The binder covered a stretch of β-sheet, together with neighbouring helices and loops, on a KH domain-containing protein from an unclassified Bdellovibrio. The 64-residue minibinder laid its first helix across the face of that sheet and paired its C-terminal strand with the edge.

Target sequence: MSSRVHLPGTEISNTFISSHSQEDIRKDIGSLLKTILQRIVRNPNDVMVTYLIGDRTTVYSVAVHLDDYGYLLGRKGATINSLRSIARAMLARHEIRAVVDAPHTPFNGNQDDSY

Starting binder: SLTARQLFQILIALAKFLGRGKELPRIIRELRKMSEEEQREFLARRIEEIMSENPGYRIVVFAN

In silico complex, binder last:
């Protein structure tokens, strides 16, 4: 049980690979994903990238304007799958598993009679 | 600062990462009863609670 808890400062540094720390690489990917999406969508100011640092995994969660999820996904998910491939390639030599996801649930002021 | 919608998207990501997506429909119903200010405060508090329960995890946000 206790072996699953990781202290915040215990991430392994791969800094000798390019003088960058693992944290620098994570930030580069987050910024890159945001930049790419801002060039793809119609509402660039609503693009948000969040990443969560877990054990050996970094999860990039992407959000866009409600009208732009089609651009984010692309036909048959081809666009978001390309972003996944890029993130995985960038992290391959840093021994970090990269996940890119776009969780989406409607949230607005409309009434829901399930109450 | 982040909007209620941006905070909600962060919460969705956390819930999915932690396997707690089943809690989201109930949270959504509660949010519909709140003003935007109340929603922001509720969501920020819920995110902080989750992060305090998972001290080995860290969140970084890129937004405008």
């Amino acid at each position: 049980m206790s072996s699953r808890v990781h202290l915040p400062g215990t991430e392994i540094s791969n800094t000798f690979i390019s003088s960058h720390s693992q944290e620098d690489i994570r930030k580069d990917i987050g910024s890159l994903l945001k930049t790419i999406l801002q060039r793809i969508v119609r509402n660039p100011n609503d693009v948000m990238v969040t990443y969560l640092i877990g054990d050996r995994t970094t999860v990039y969660s992407v959000a866009v304007h409600l009208d732009d999820y089609g651009y984010l996904l692309g036909r048959k998910g081809a666009t978001i799958n390309s972003l996944r491939s890029i993130a995985r390639a960038m992290l391959a030599r840093h021994e970090i598993r990269a996940v890119v996801d776009a969780p989406h649930t409607p949230f607005n002021g409309n009434q829901d009679d399930s109450y | 600062s982040l909007t209620a919608r941006q905070l909600f998207q962060i919460l969705i990501a956390l819930a999915k990462f932690l396997g707690r997506g089943k809690e989201l429909p109930r949270i959504i119903r509660e949010l519909r009863k709140m003003s935007e200010e109340e929603q922001r405060e509720f969501l920020a508090r819920r995110i902080e609670e989750i992060m305090s329960e998972n001290p080995g995890y860290r969140i970084v946000v890129f937004a405008n």

All structures here, and all verdicts on whether binding improved, declined or held steady, came from computation rather than measurement. Each mutant was built from, and compared with, the best design so far, called the parent sequence.

## Mutant 1: R5F

In the binder's first helix, R5 hydrogen-bonded to the backbone of target V64 and leaned on target L66. The predicted effect of swapping it for phenylalanine was neutral, so the parent sequence stayed. The ring gave up the hydrogen bond but still met L66, suggesting that packing could suffice here.

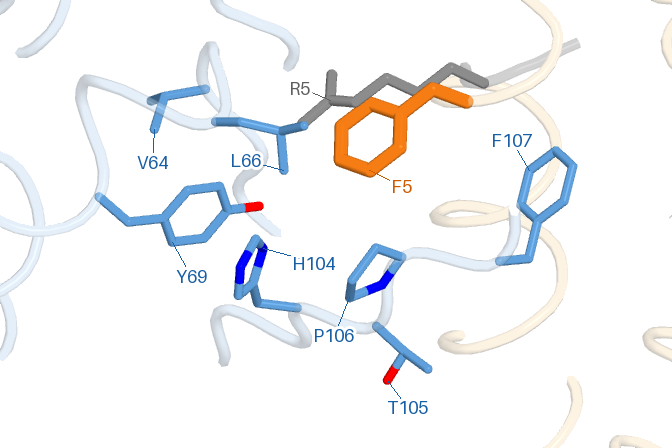
R5F near target V64 and L66, with the old side chain in gray, the new one in orange and target residues in blue. Dashes in these pictures mark polar contacts in a single prediction; the text goes by what most predictions agree on, which may be fewer bonds.

## Mutant 2: Q39Y

Q39, in the binder's third helix, only grazed target F107. Tyrosine had a strongly negative predicted effect and was dropped. No reliable binding pose emerged. The ring may have been too bulky, though so faint an original contact explained little.

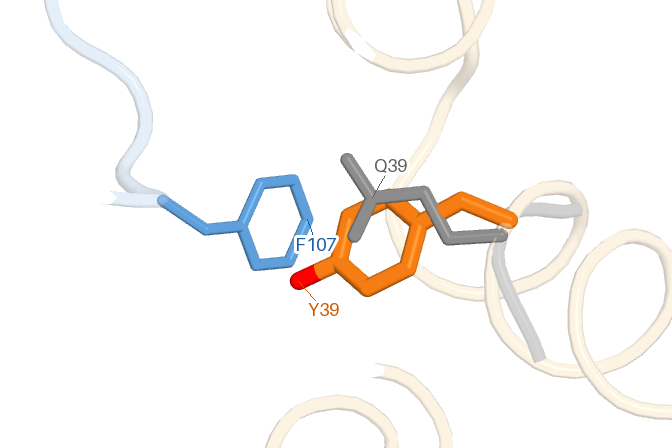
Q39Y beside target F107, with the mutant laid onto the parent's pose.

## Mutant 3: R5V/A13Y/R58N

Binder R5 touched target V64 and L66, while A13 brushed target L52, S61 and P103. R58, on the binder's strand, formed a salt bridge with target E23 and lay against I53. The predicted effect was negative, and the swaps were discarded.

In a shifted pose, Y13 reached target T50, L52, V59 and S61, adding hydrogen bonds to the backbone. However, V5 lost the arginine's contacts and N58 kept only its backbone pairing. Those losses may have outweighed the gain.

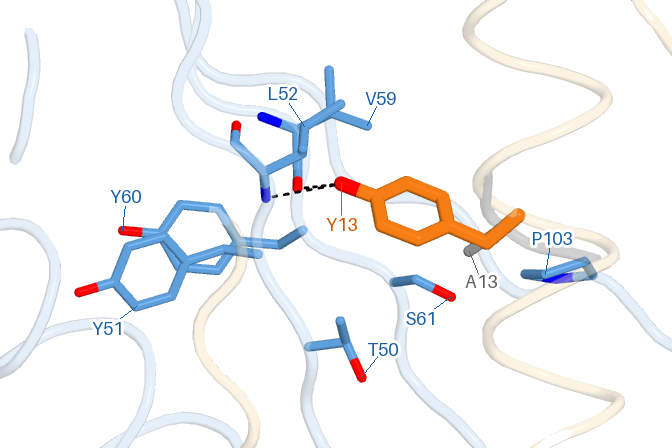
A13Y among target T50, L52, V59 and S61.

## Mutant 4: A4L/Y57W/N64I

Binder A4 skimmed target F107, Y57 rested on target G54, and N64 hydrogen-bonded to target K34 and N45. This trio's predicted effect was negative, leaving the parent sequence in place.

W57 spread across target L52, I53, G54 and V59, but L4 found no lasting partner and I64 merely lay against K34. The pose moved, and binder I10, F17 and V61 lost their packing on target M48 or L52, plausibly a poor trade.

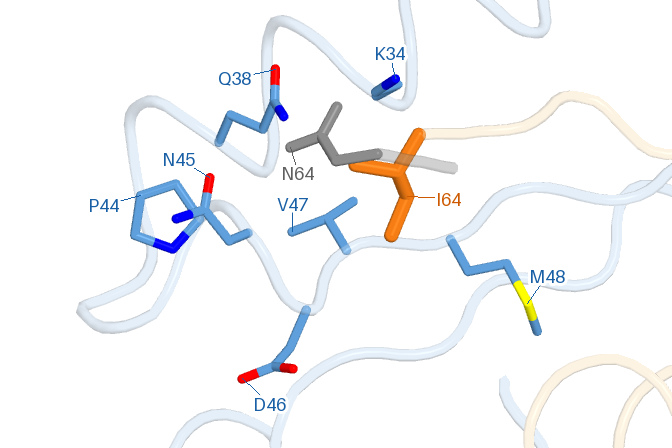
N64I near target K34 and N45.

## Mutant 5: V61D

V61, on the binder's strand, nestled against target M48. With aspartate there, the predicted effect was strongly negative, and the swap was rejected. The mutant had no dependable pose, probably because a carboxylate pays heavily for leaving water to sit against a nonpolar side chain.

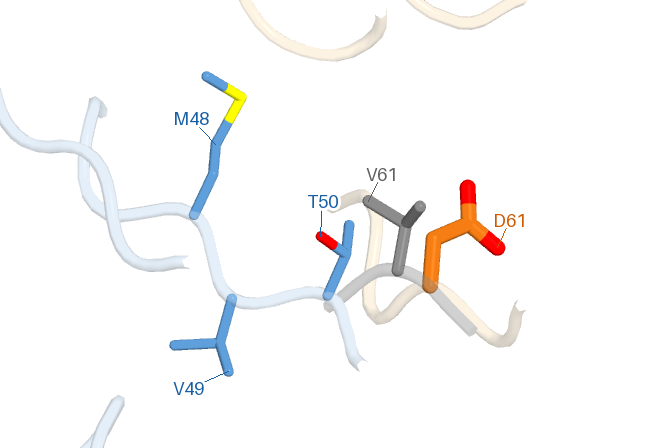
V61D beside target M48, V49 and T50.

## Mutant 6: R5K/E30D/V61I

These conservative swaps involved binder R5, next to target V64 and L66; E30, with no stable target contact; and V61, on target M48. Together they had a negative predicted effect, and none was kept.

I61 added target T50, but K5 scarcely reached L66. The pose changed, and binder K16 lost its salt bridge to target D101, as N64 lost its hydrogen bond to target N45. Preserving chemical class apparently did not preserve the fit.

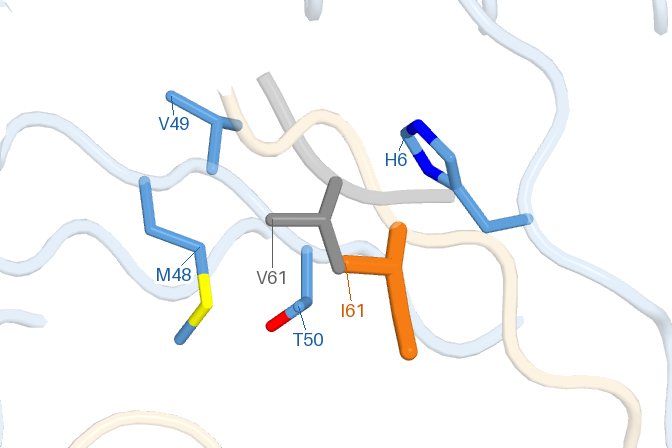
V61I near target M48 and T50.

## Mutant 7: I59L

On the binder's strand, I59 sat against target L52. The predicted effect of leucine was positive, and this mutant became the parent sequence.

L59 still touched L52, but the pose adjusted so that binder M51 and Y57 met it too, while binder I10 reached target T50. Moving the side chain's branch one carbon outward probably let its neighbours settle closer to the sheet.

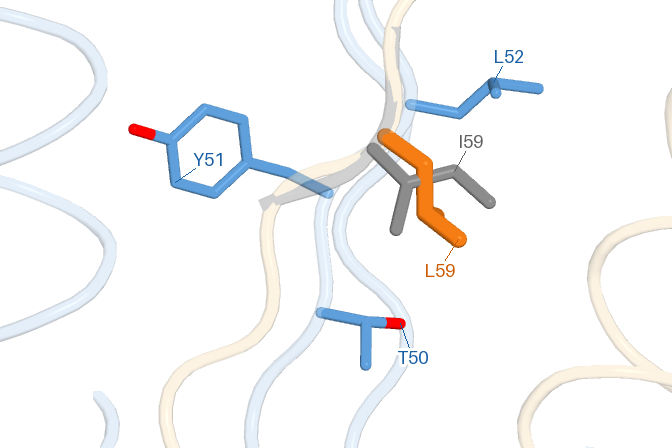
I59L alongside target T50, Y51 and L52.

## Mutant 8: L31V/R32A/A63V

In the binder's second helix, L31 touched target F107 and R32 grazed target N110. Near the binder's tail, A63 rested on target M48. The combination had a negative predicted effect and was set aside.

V31 and A32 made no lasting contacts, and V63 only brushed target K34. Although binder I28 gained target P106, positions 61 and 63 both came off M48, a possible source of the decline.

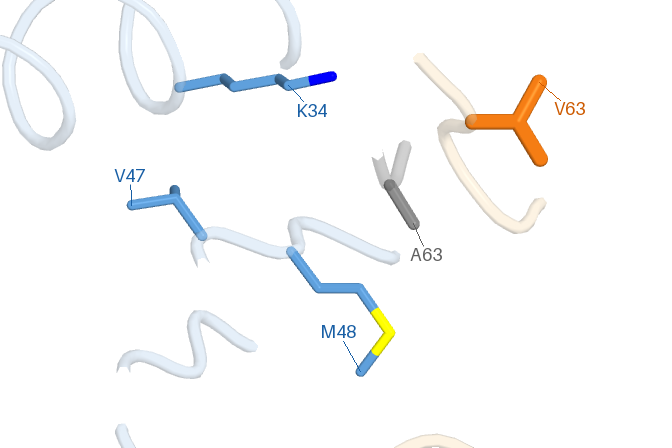
A63V near target K34, V47 and M48.

## Mutant 9: R5K/K16R/V60A

Binder R5 engaged target V64 and L66, K16 paired with target D101, and V60 met target Y51 through both packing and backbone bonding. A strongly negative predicted effect ruled this mutant out.

K5 lost steady contact with the target. R16 kept the salt bridge and added target P103, and A60 still met Y51. Losing R5's contacts and thinning the cover over Y51 may both have hurt, but the contacts did not fully explain so large a drop.

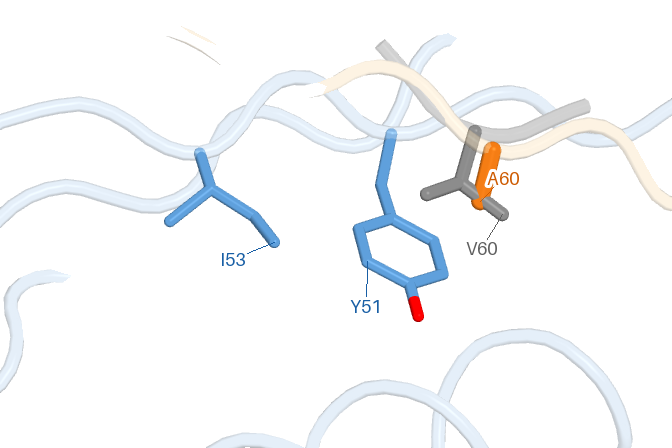
V60A beside target Y51 and I53.

## Mutant 10: F8L/A13F/F62L

Binder F8 leaned on target F107, and A13 lightly touched target S61 and P103. Binder F62 lay between helix and sheet, against target K27, G30, S31, V49 and Y51. The predicted effect was positive, and all three swaps entered the parent sequence.

F13 covered target T50, L52, V59 and S61. L62 retained G30, V49 and Y51, including the backbone bond to V49, while L8 had no stable contact. Filling the space above the sheet with a ring was a plausible benefit, though no swap was tested alone.

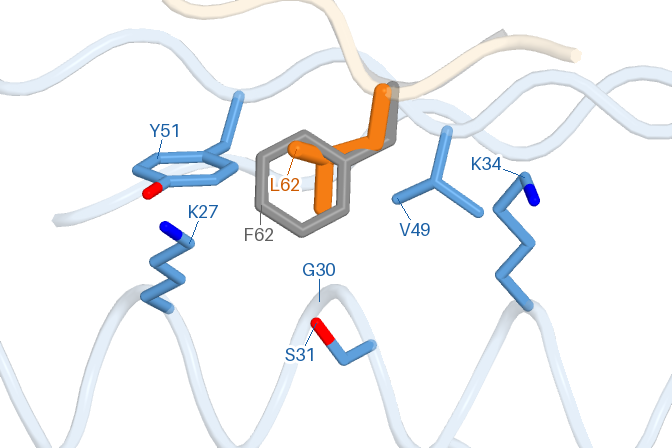
F62L among target K27, G30, S31, V49 and Y51.

## Mutant 11: F17Q/S35N/R58E

Binder F17 touched target V59 and D101, and S35 had no steady partner. Binder R58 contacted target I53 and formed a salt bridge with E23, but also sat near a like charge, target R26. These swaps had a positive predicted effect and were carried forward.

Q17 lay on target L52 and V59, and N35 stayed unengaged. E58 kept I53, packed against target R4 and H6, and hydrogen-bonded to H6. Engaging the target's N-terminal segment may have offset placing an acid near E23, although Q17 could also have contributed.

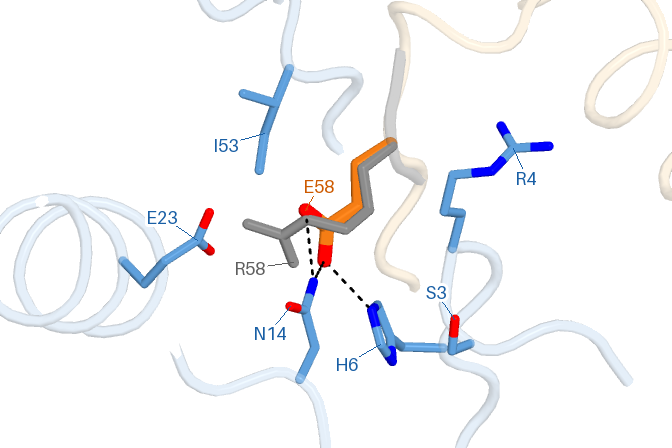
R58E near target R4, H6, E23 and I53, with the old binder laid onto the new pose.

## Mutant 12: R5L/P55Q/L62W

Binder R5 now contacted target V64, L66 and T105, P55 skimmed target R4, and L62 fitted against target G30, V49 and Y51. The predicted effect proved strongly negative, so the parent sequence stood.

L5 only grazed T105, Q55 had no lasting contact, and binder Q9 lost its hydrogen bond to target Y69. W62 kept V49 but traded G30 and Y51 for target K27, S31 and K34, perhaps being too large for leucine's niche.

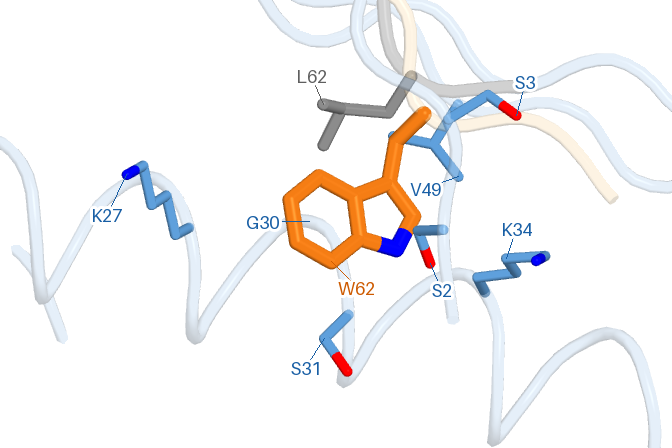
L62W among target K27, G30, S31, K34 and V49.

## Mutant 13: E48A/E58Q/V60T

E48, in the binder's third helix, touched target M1 and V5. On the strand, E58 met target R4, H6 and I53, and V60 met target H6 and Y51. The predicted effect was neutral, and the swaps were not adopted.

A48 lost contact, while Q58 and T60 kept only their packing and backbone bonds with I53 and Y51, respectively. The side-chain contacts with the target's N-terminus thus seemed dispensable, unless removing the repulsion from target E23 compensated.

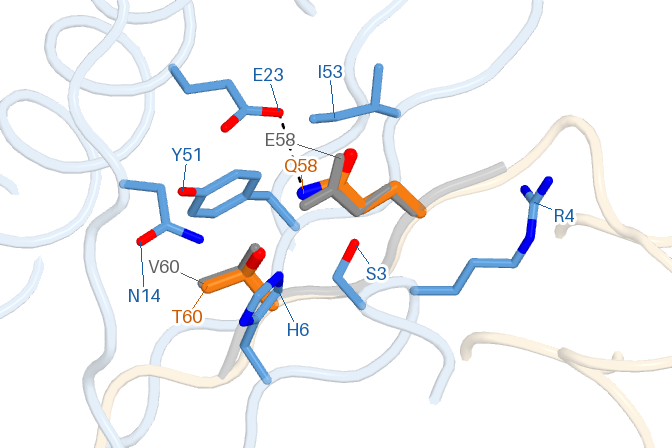
E58Q/V60T near target R4, H6, E23, Y51 and I53.

## Mutant 14: L31F

In this parent sequence, binder L31 had no consistent contact with the target. Phenylalanine was neutral in its predicted effect and was not retained. The ring reached target F107, but extra packing on that loop apparently added little.

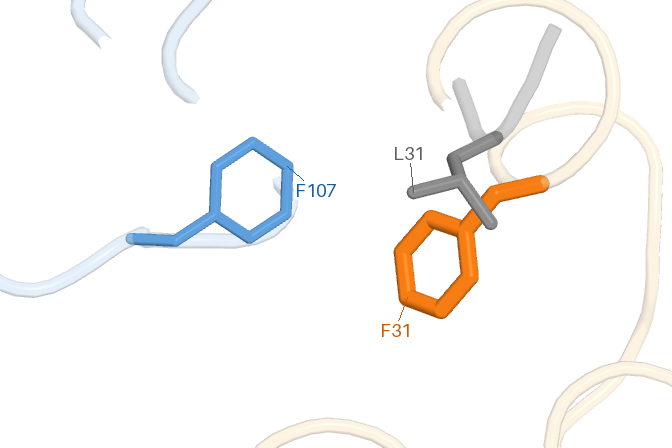
L31F beside target F107.

## Mutant 15: L8E/K16R/E48F

Binder L8 by now rested on target F107, K16 paired with target D101, and E48 touched target M1 and V5. With a neutral predicted effect, this mutant left the parent sequence unchanged.

The pose moved, with E8 just brushing F107 and F48 unengaged. R16 left D101 to hydrogen-bond with target H104 and lie against it and Y115. The new contacts may have balanced the lost ones.

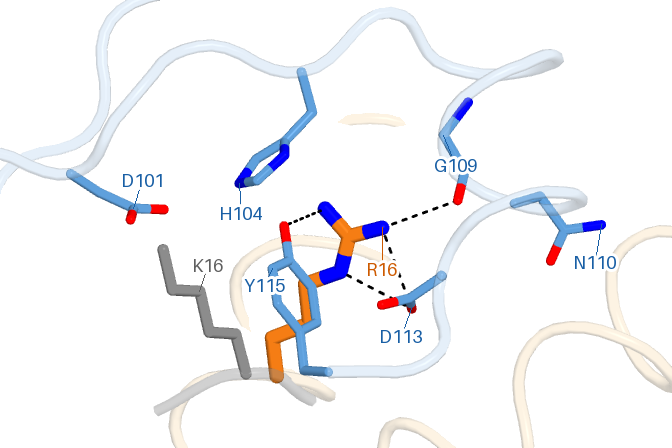
K16R near target D101, H104 and Y115.

## Mutant 16: I10F/F13K/A63L

Binder I10 and A63 both touched target M48, and F13 covered target T50, L52, V59 and S61. The predicted effect was strongly negative, and the mutant was abandoned. No trustworthy pose was found. A charge on that largely nonpolar patch, crowding around M48, or both could have been responsible.

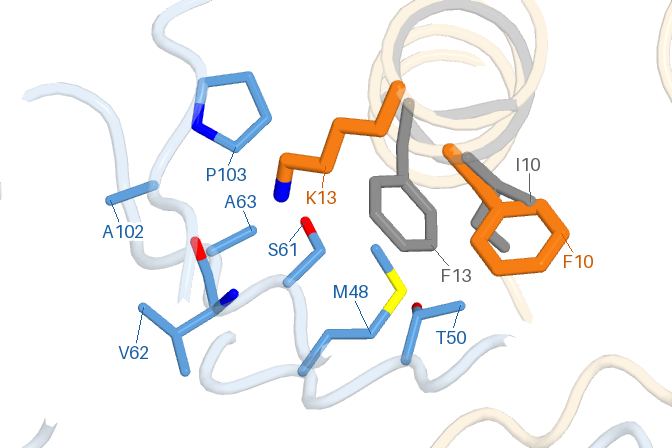
I10F/F13K near target M48, T50 and S61, with the mutant laid onto the parent's pose.

## Mutant 17: E58R/V60T/L62F

Along the binder's strand, E58 contacted target R4, H6 and I53; V60, target H6 and Y51; and L62, target G30, V49 and Y51. Two of the swaps restored starting residues. The set had a strongly negative predicted effect and was rejected.

R58 regained target E23 but again approached target R26, F62 recovered target K27 and S31, and neither R58 nor T60 held H6. Since V60T had been tolerated in mutant 13, the reversions were the likelier cause, despite their regained contacts.

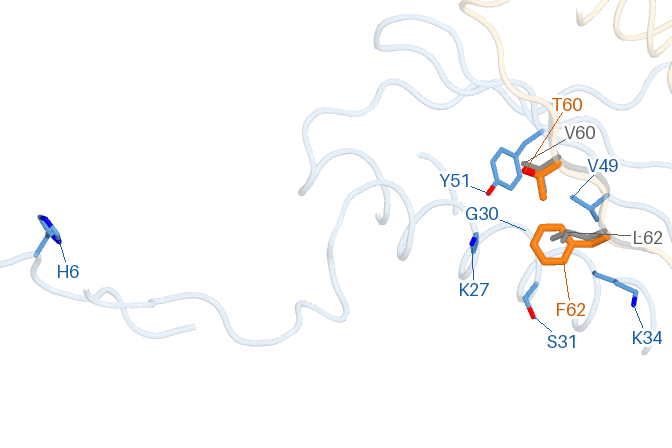
V60T/L62F among target H6, K27, S31, V49 and Y51.

## Mutant 18: M51Q/S52D/N64Q

M51, in the binder's third helix, lay against target V5 and L52 and made a backbone hydrogen bond to target R4. Binder S52 grazed R4, and N64 loosely approached target K34, N45 and V47. The predicted effect came out negative, and the parent sequence was kept.

Q51 and D52 had no stable contacts, while Q64 behaved much like asparagine. Losing methionine's nonpolar packing was the most plausible explanation.

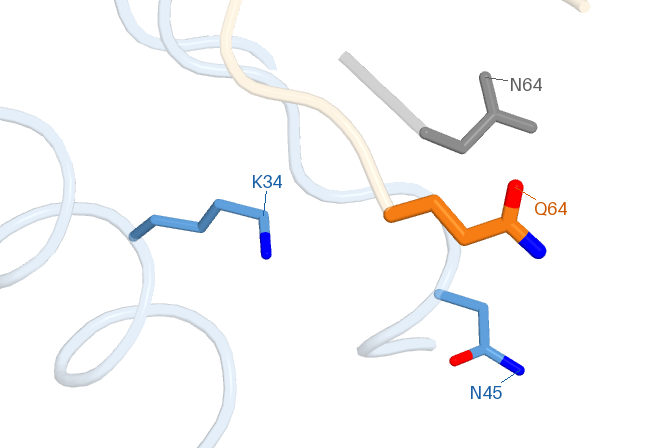
N64Q near target K34 and N45.

## What the predictions favored

The best design was mutant 11, carrying F8L/A13F/F17Q/S35N/R58E/I59L/F62L. Its predicted binding was far better than the starting binder's, and its interface was modelled with confidence.

Final binder: SLTARQLLQILIFLAKQLGRGKELPRIIRELRKMNEEEQREFLARRIEEIMSENPGYELVVLAN

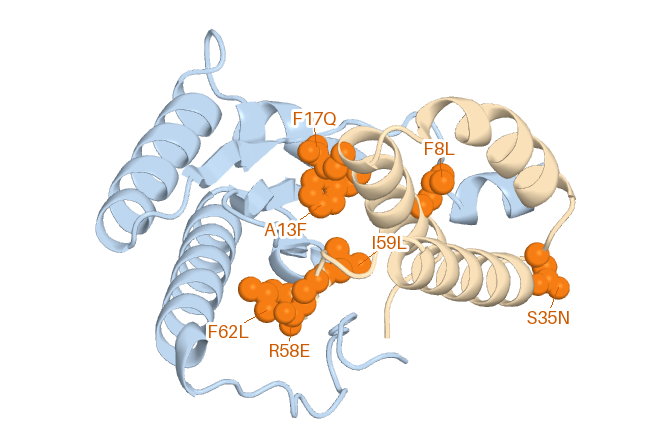
The final complex, with the target in pale blue, the binder in pale orange and side chains that differ from the start as orange spheres.

The predictions favored a binder strand, positions 58 to 62, whose backbone paired with target V49, Y51 and I53 on one side and target R4 and H6 on the other. Its preferred side chains were moderate in size: leucine at 59 and 62, valine at 61, and valine or threonine at 60. Designs with glutamate or glutamine at 58 fared better than those with arginine.

Across the sheet, they favored nonpolar cover, with binder I10, V61 and a small A63 around target M48, and binder F13, L14, M51 and L59 around target L52. At the rim, arginine or phenylalanine served at binder position 5, and lysine or arginine at 16.

The predictions argued most directly against aspartate at binder position 61 and tyrosine at 39. Less certainly, because the swaps came in groups, they disfavored lysine at 13, aromatic rings at 62, larger residues at 63, alanine at 60, glutamine at 51, and valine, leucine or lysine at 5.